A lysine one place from the end of the target chain held out its positive charge in the middle of a nanobody's binding site. The target was a hypervirulence associated TUDOR domain-containing protein from Burkholderiaceae. Every structure and outcome described here came from a predictive model rather than an experiment, and real binding may differ.

Target sequence: MYRSEYPMSQLLKPGDRVGWNTPQGVTQGKVVRVISAHTTVEGRTVDASPSGPHYEVQSEKSGKHAIHRGEALHRIKN

Starting nanobody: QVQLQESGGGLVQAGGSLRLSCAASGSTFGIIETGWYRQAPGKQRELLASIWSDGFTIYADSVKDRFTISRDNAKNTVYLQINSLKPEDTAVYYCNSEVDLGNNDYKDYWGQGTQVTVSS

Predicted structure:
């Protein structure tokens, strides 16, 4: 049985290909920045830490940026 | 340790379909992702589809309208339904599972592959 109730996140780096869900459906793109400290991005609090980083990602289709916890991101292998 | 066993390959006429199975055994609790790959002679192995433990799926553009990945958790088995087969789909098909071993240590496990041959 695959584990789904205790999500684990891989450490990601800028340039990694990733997939995630949006209200418009599944999308993919790349990690553009790792956020490893508590900060504010565009008026929103990001409660990140070195052991619990967040990631800024850019959708390849829309070009829009978003910030996600690692458990919302799925690294796409080459 | 995880062991993966592919099955369901074989010889099929162009336009036909097959369902490939990837049965996992051993310490399967830590599997976070399973993917299907193929490799034709003289070509690099290519990713076709992946399914994550949370149900997220991704497909290669070349197959997204013909292939479907799915999972039966009770059987620890991931399936690849391959439809509208063409001679260029002839390859050995492999499954791979990525396992979280803890402490940011991840490992990939591969099956031995199953041959798919599509005749015209």
């Amino acid at each position: 049985m695959y584990r789904s109730e205790y999500p684990m996140s891989q450490l990601l780096k800028p340039g990694d290909r990733v997939g995630w869900n949006t209200p418009q459906g599944v999308t993919q793109g790349k990690v553009v920045r790792v956020i490893s400290a508590h900060t504010t991005v565009e008026g929103r609090t990001v409660d990140a830490s070195p052991s619990g980083p967040h990631y800024e990602v850019q959708s390849e289709k829309s070009g829009k940026h978003a910030i996600h916890r690692g458990e919302a991101l799925h690294r796409i292998k080459n | 340790q995880v062991q993966l066993q592919e099955s369901g390959g074989g010889l099929v006429q162009a336009g036909g379909s097959l369902r490939l199975s990837c049965a996992a055994s051993g310490s399967t609790f830590g599997i976070i992702e399973t993917g299907w790959y193929r490799q034709a002679p003289g070509k690099q192995r290519e990713l076709l589809a992946s399914i994550w433990s949370d149900g997220f799926t991704i497909y290669a553009d070349s197959v997204k309208d013909r292939f479907t990945i799915s999972r039966d958790n009770a059987k620890n088995t991931v399936y690849l339904q391959i439809n509208s087969l063409k001679p260029e789909d002839t390859a050995v098909y492999y499954c791979n599972s990525e396992v979280d071993l803890g402490n940011n240590d991840y490992k990939d496990y591969w099956g031995q592959g199953t041959q798919v041959t599509v005749s015209s």

Numbering runs sequentially along each chain and follows no antibody scheme. The lysine, target K77, formed salt bridges with binder E33 in CDR1 and D108 in CDR3, and a hydrogen bond with N96. In CDR2, W52 and D54 met target H74, F56 lay across a largely strand surface, and I58 touched target I76. CDR3 also reached the target loop bearing Q10 and L11. This nanobody was the first baseline, and each design was made from, and compared with, the baseline of the time.

The design F29->L/D108->W ranked lower. In CDR1, F29 had rested against target R3, whereas leucine found no lasting partner. Tryptophan at 108 lay against target K77 but could not replace the salt bridge, and binder Y37 picked up a hydrogen bond to the lysine. Either loss may have been responsible, and neither swap was kept.

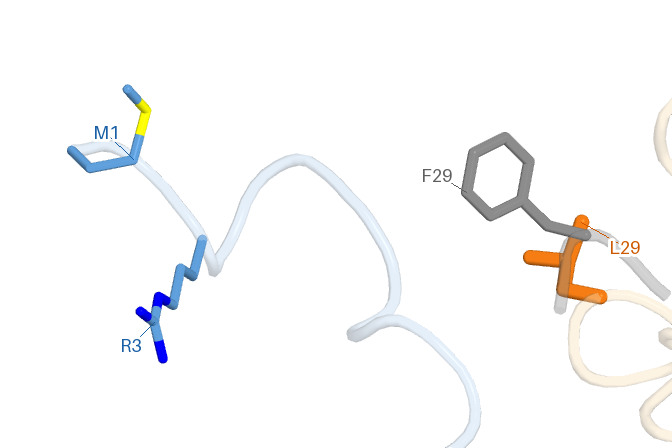
F29->L near target M1 and R3, with the old side chain in gray, the new one in orange and target residues in blue. Dashes in these pictures mark polar contacts in a single prediction; the discussion ignores those that don't recur across predictions.

Y106->W, in CDR3, was computed to be about neutral. The larger ring kept tyrosine's contact with target Q10 and extended to R75, while new contacts appeared elsewhere with target M1, Y6 and P7. The position evidently had room for more bulk, but the added contacts brought no advantage, and tyrosine stayed.

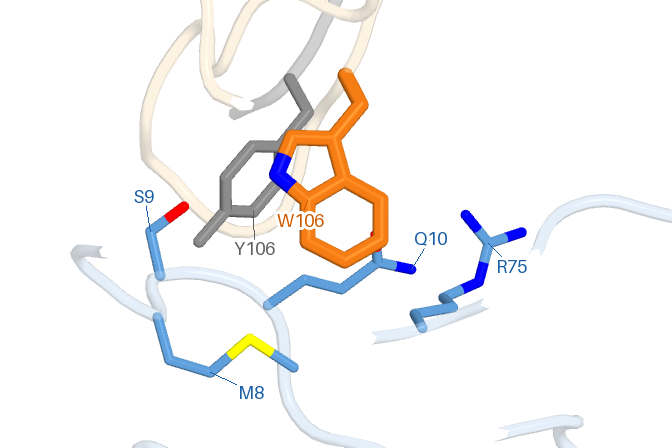
Y106->W with target M8, S9, Q10 and R75.

F56->Y/E98->Q/D108->E was expected to be a much weaker binder, and the model could not place it reliably. F56 had covered target G19, W20, N21, V26 and H74; in CDR3, E98 had hydrogen-bonded to target Q10 and D108 had paired with K77. An added hydroxyl, a lost charge and a longer acid are all modest changes, and their effects could not be separated.

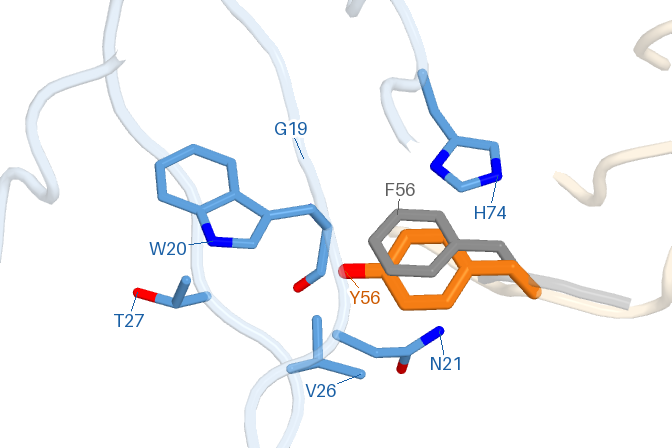
F56->Y, laid onto the baseline pose, with target G19, W20, N21, V26 and H74.

D54->Y/F56->I/Y106->Q ranked far lower, also without a dependable binding geometry. The swaps removed the aspartate that hydrogen-bonded to target H74, the flat ring beside it and the ring against target Q10. Branched isoleucine would probably cover a broad patch less well than phenylalanine, although any of the swaps could have done the damage.

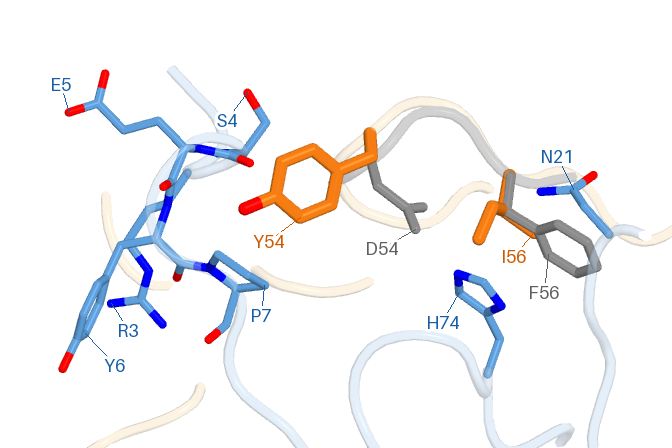
F56->I and D54->Y, laid onto the baseline pose, with target R3 to P7, N21 and H74.

The CDR2 swap I58->W was computed to be favorable. Isoleucine had offered only nonpolar contact with target I76. Tryptophan preserved this and added a hydrogen bond to Q28 on a target strand, suggesting that the spot suited a broad ring with a polar group. Elsewhere, binder W52 reached target R75 and E98 gained a salt bridge with K77. This design became the baseline.

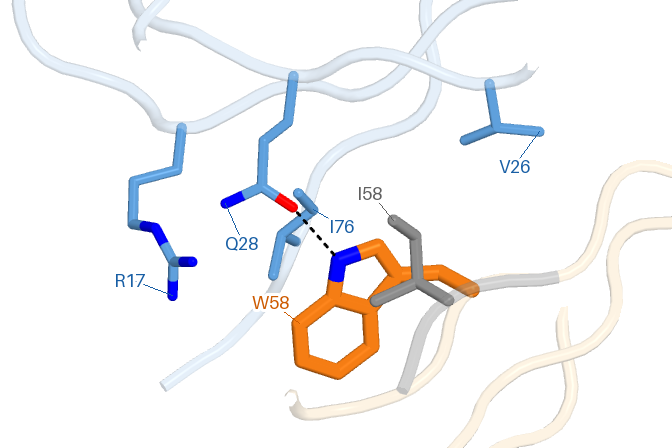
I58->W with target R17, V26, Q28 and I76.

For I32->M/D54->Y/F56->L, the computed effect was strongly unfavorable, and no trustworthy complex emerged. I32 in CDR1 had no persistent contact in this baseline, whereas D54 and F56 both engaged target H74. Disturbing that pair again seemed the likelier cause, though neither had been changed alone.

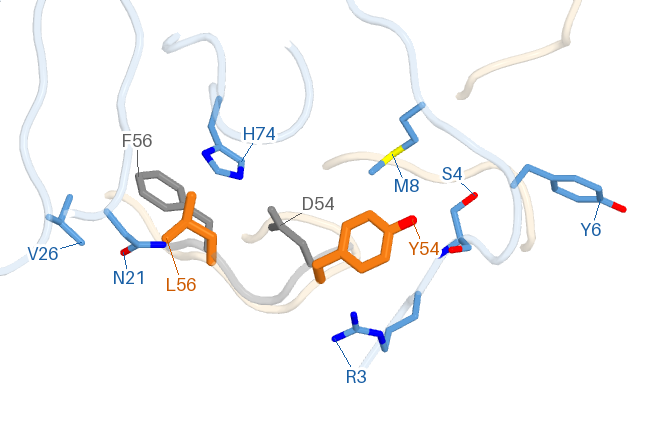
F56->L and D54->Y, laid onto the baseline pose, with target R3, Y6, N21, V26 and H74.

T28->I/T57->L ranked higher. Position 28 in CDR1 made no lasting contact with either side chain, and position 57 in CDR2 only grazed target V26 before and after. Both swaps replaced a small polar residue with a hydrophobic one, but the contacts did not explain the gain. Both entered the baseline.

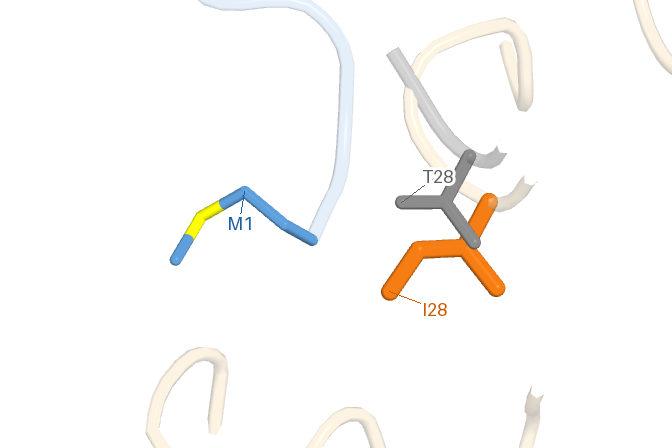
T28->I near target M1.

W52->F/N104->R/Y106->F was expected to be a stronger binder. Phenylalanine at 52 held on to target H74 but gave up R75, and phenylalanine at 106 kept the contact with Q10. The largest change came in CDR3, where N104 had only brushed target L11. Arginine lay along target M8 and L11 and hydrogen-bonded to the backbone of S9 and S51, as its long stem and terminal donors allow. It was a plausible source of the gain, though not isolated here, and all three swaps were carried forward.

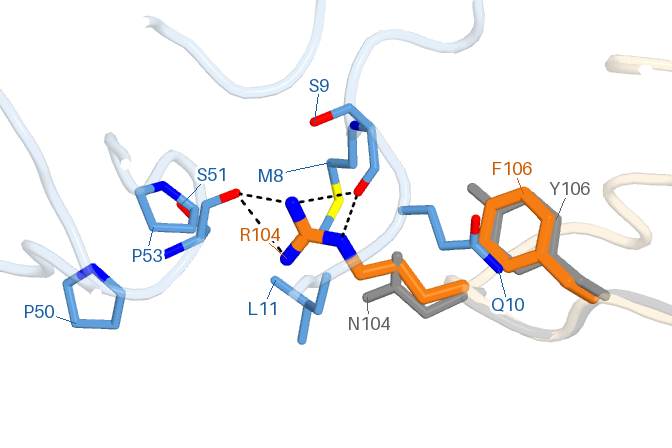
N104->R and Y106->F with target M8 to L11, P50, S51 and P53.

D54->N/E98->D ranked far lower and could not be positioned with confidence. By now E98 had salt bridges with target R75 and K77 as well as its hydrogen bond to Q10, and a shorter acid might not span these partners. Asparagine kept the size of D54 but removed the charge beside target H74. Either swap, or both, could have mattered.

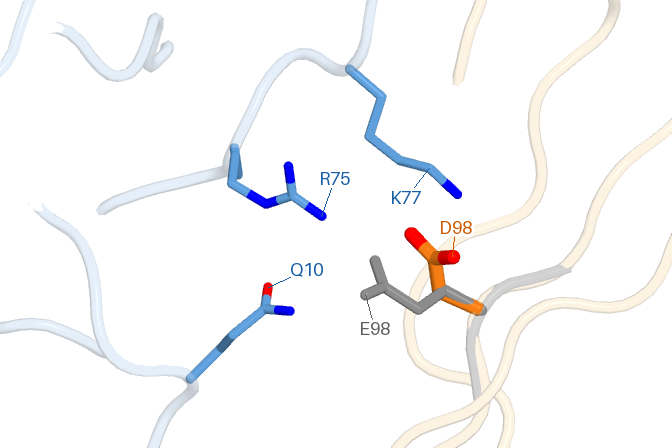
E98->D, laid onto the baseline pose, with target Q10, R75 and K77.

L57->W was computed to be unfavorable. Like threonine and leucine before it, tryptophan made only glancing contact with target V26. Its extra bulk bought no new interaction, but the contacts gave no reason for the decline. Leucine remained.

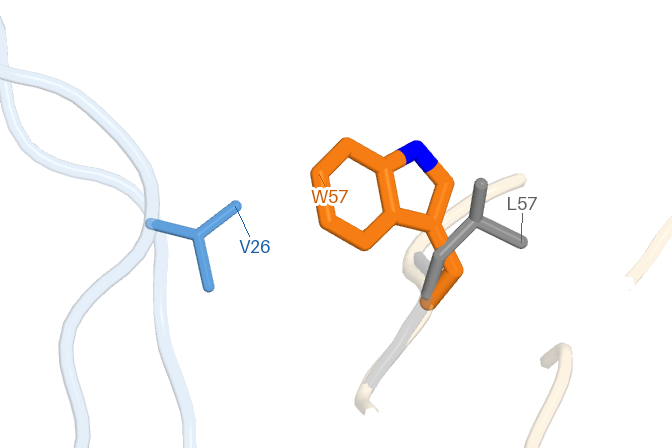
L57->W beside target V26.

With E33->L, the nanobody was expected to be a much weaker binder. Leucine still touched target K77, but the salt bridge was gone and the binder shifted on the target. E98 lost its hydrogen bond to target Q10, and R104 lost those to the backbone of S9 and S51. Since this swap stood alone, it suggested that the charge pair helped hold the wider interface in register.

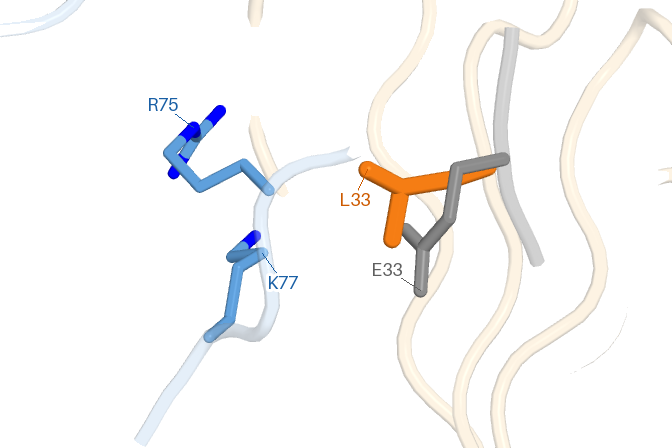
E33->L with target R75 and K77.

I31->S/D54->E ranked far lower. I31 in CDR1 had only skimmed target R3, and serine had no regular partner. Glutamate at 54 retained the charge and the hydrogen bond to target H74 but lost aspartate's close packing against it, while binder I32 gained contact with target Q10. The longer acid may have fitted poorly, although the swap at 31 could have contributed.

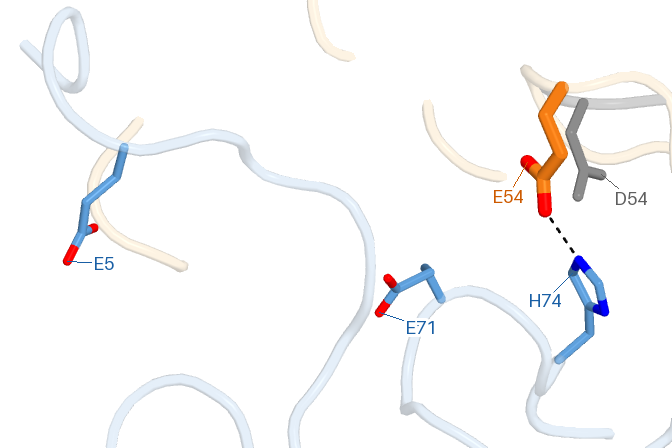
D54->E with target E5, E71 and H74.

E98->H was computed to be highly unfavorable, leaving the binding mode unresolved. Glutamate had linked target Q10, R75 and K77, and a mostly neutral ring could not be expected to balance those positive charges. Together with the designs carrying glutamine or aspartate here, this single swap pointed to a need for negative charge, and possibly for glutamate's reach.

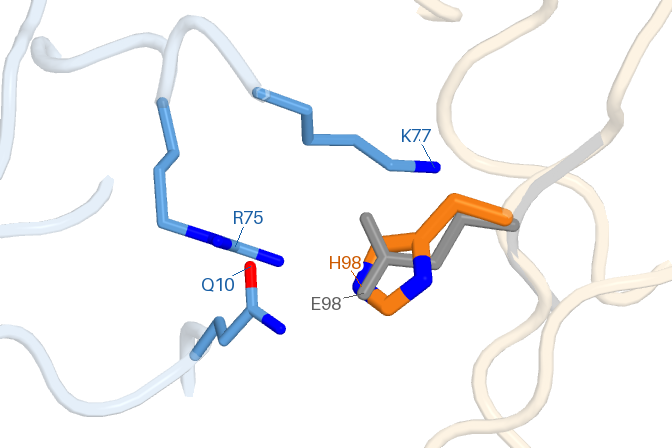
E98->H, laid onto the baseline pose, with target Q10, R75 and K77.

F52->R/D100->W/F106->D was expected to be a far weaker binder, with no credible placement on the target. The rings that had rested on target H74 and Q10 both gave way to charged groups, and D100 in CDR3, only lightly in touch with target M8, became bulky. Arginine may have been unwelcome so near target R75, but no swap could be singled out.

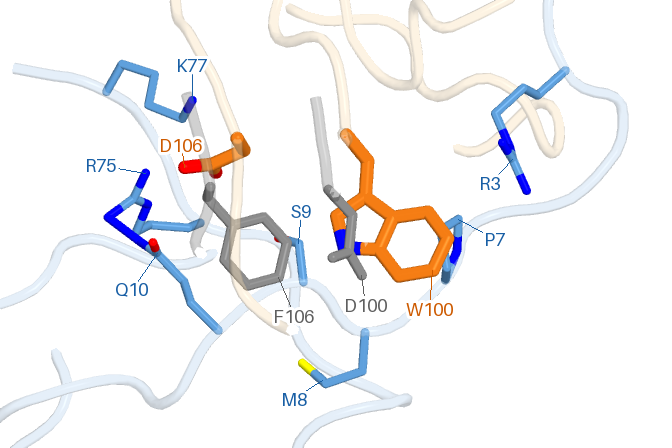
D100->W and F106->D with target R3, P7 to Q10, R75 and K77.

F52->Y ranked about level with the baseline. The ring still lay against target H74, and its hydroxyl added a hydrogen bond to the backbone of R75. That bond may only have repaid the cost of taking the hydroxyl out of water. Phenylalanine was retained.

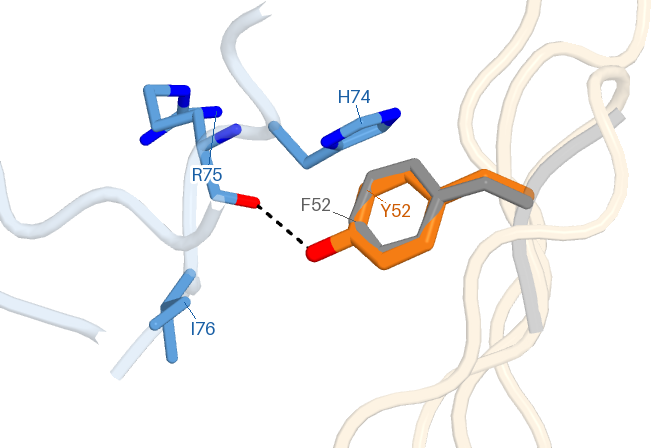
F52->Y with target H74, R75 and I76.

The computed effect of S53->G/W58->L was strongly unfavorable. Leucine kept the contact with target I76 but lost the hydrogen bond to Q28, and framework residue L47 lost its contact with target K77. Glycine in CDR2 faintly touched target R3, as serine had, and also S4, while binder I28 met target M1. The result fitted the earlier preference for tryptophan over isoleucine at 58, though glycine may also have loosened the loop.

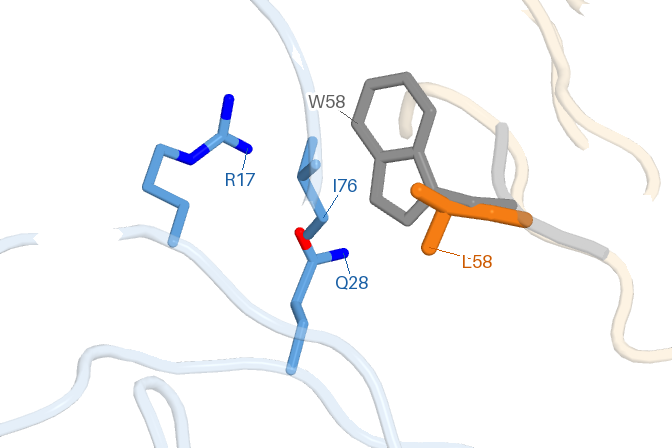
W58->L with target R17, Q28 and I76.

W58->Y was expected to bind about as well as the baseline. Tyrosine stayed against target I76 and hydrogen-bonded to R17 in place of Q28. The position therefore appeared to favor an aromatic ring with a polar group, with some freedom in the choice of partner. Tryptophan stayed.

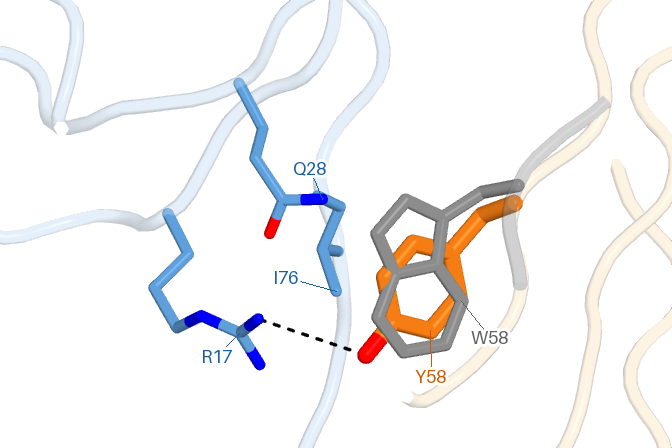
W58->Y with target R17, Q28 and I76.

R104->D ranked lower. Aspartate merely brushed target L11, much as the original asparagine had, and lost both the packing on M8 and the hydrogen bonds to the backbone of S9 and S51. A short acid has neither the reach nor the donors to serve backbone carbonyls, which supported the inference that arginine was useful in its own right.

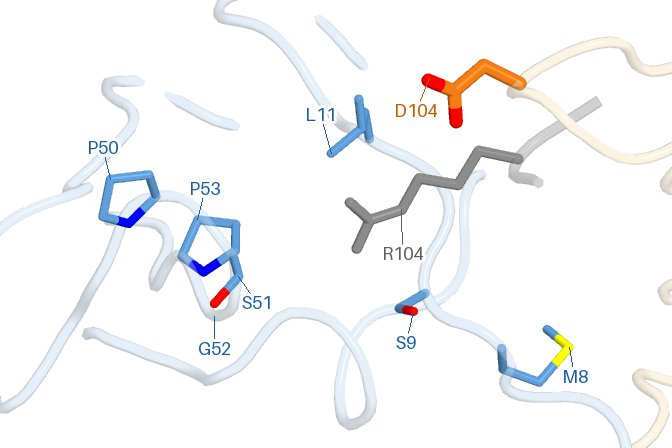
R104->D with target M8, S9, L11 and P50 to P53.

I31->R was computed to be roughly neutral and was not adopted. Isoleucine's slight contact with target R3 disappeared, and arginine found no stable replacement. This tolerance hinted that D54->E had been the costlier half of the earlier I31->S/D54->E design, without proving it.

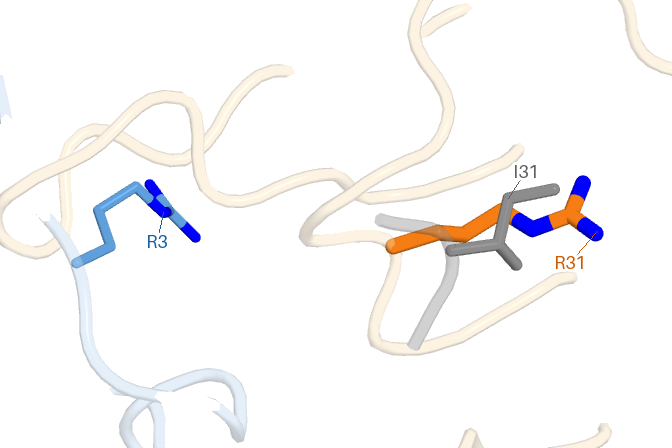
I31->R near target R3.

The best design overall carried T28->I/W52->F/T57->L/I58->W/N104->R/Y106->F. It ranked far higher than the starting nanobody, and its interface was predicted with confidence.

Final nanobody: QVQLQESGGGLVQAGGSLRLSCAASGSIFGIIETGWYRQAPGKQRELLASIFSDGFLWYADSVKDRFTISRDNAKNTVYLQINSLKPEDTAVYYCNSEVDLGNRDFKDYWGQGTQVTVSS

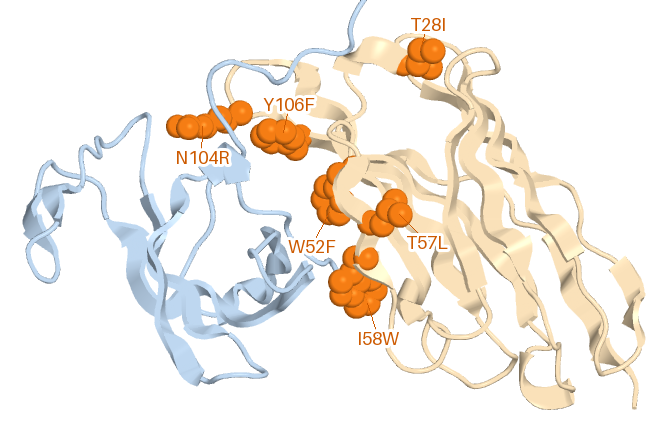
The final complex, with the target in pale blue, the binder in pale orange and side chains that differ from the start as orange spheres.

The predictions favored a binder that met target K77 with acids at 33, 98 and 108, supported by N96 and L47. The evidence was firmest for E33 and for E98, which also engaged target Q10 and R75. Around target H74 they favored an aromatic ring at 52, aspartate at 54 and phenylalanine at 56, although 54 and 56 were only ever changed alongside other positions. Position 58 did best with tryptophan or tyrosine, covering target I76 while hydrogen-bonding to Q28 or R17. In CDR3, the preferred residues were arginine at 104, reaching the backbone of target S9 and S51, and an aromatic ring at 106 against Q10.

The changes to avoid, by the same predictions, were removing the acids facing K77, altering the D54 and F56 pair, returning to an aliphatic residue at 58, and placing a short acid at 104 or tryptophan at 57. Extra contacts alone did not ensure a higher rank, and even swaps that preserved charge appeared in designs that ranked far lower.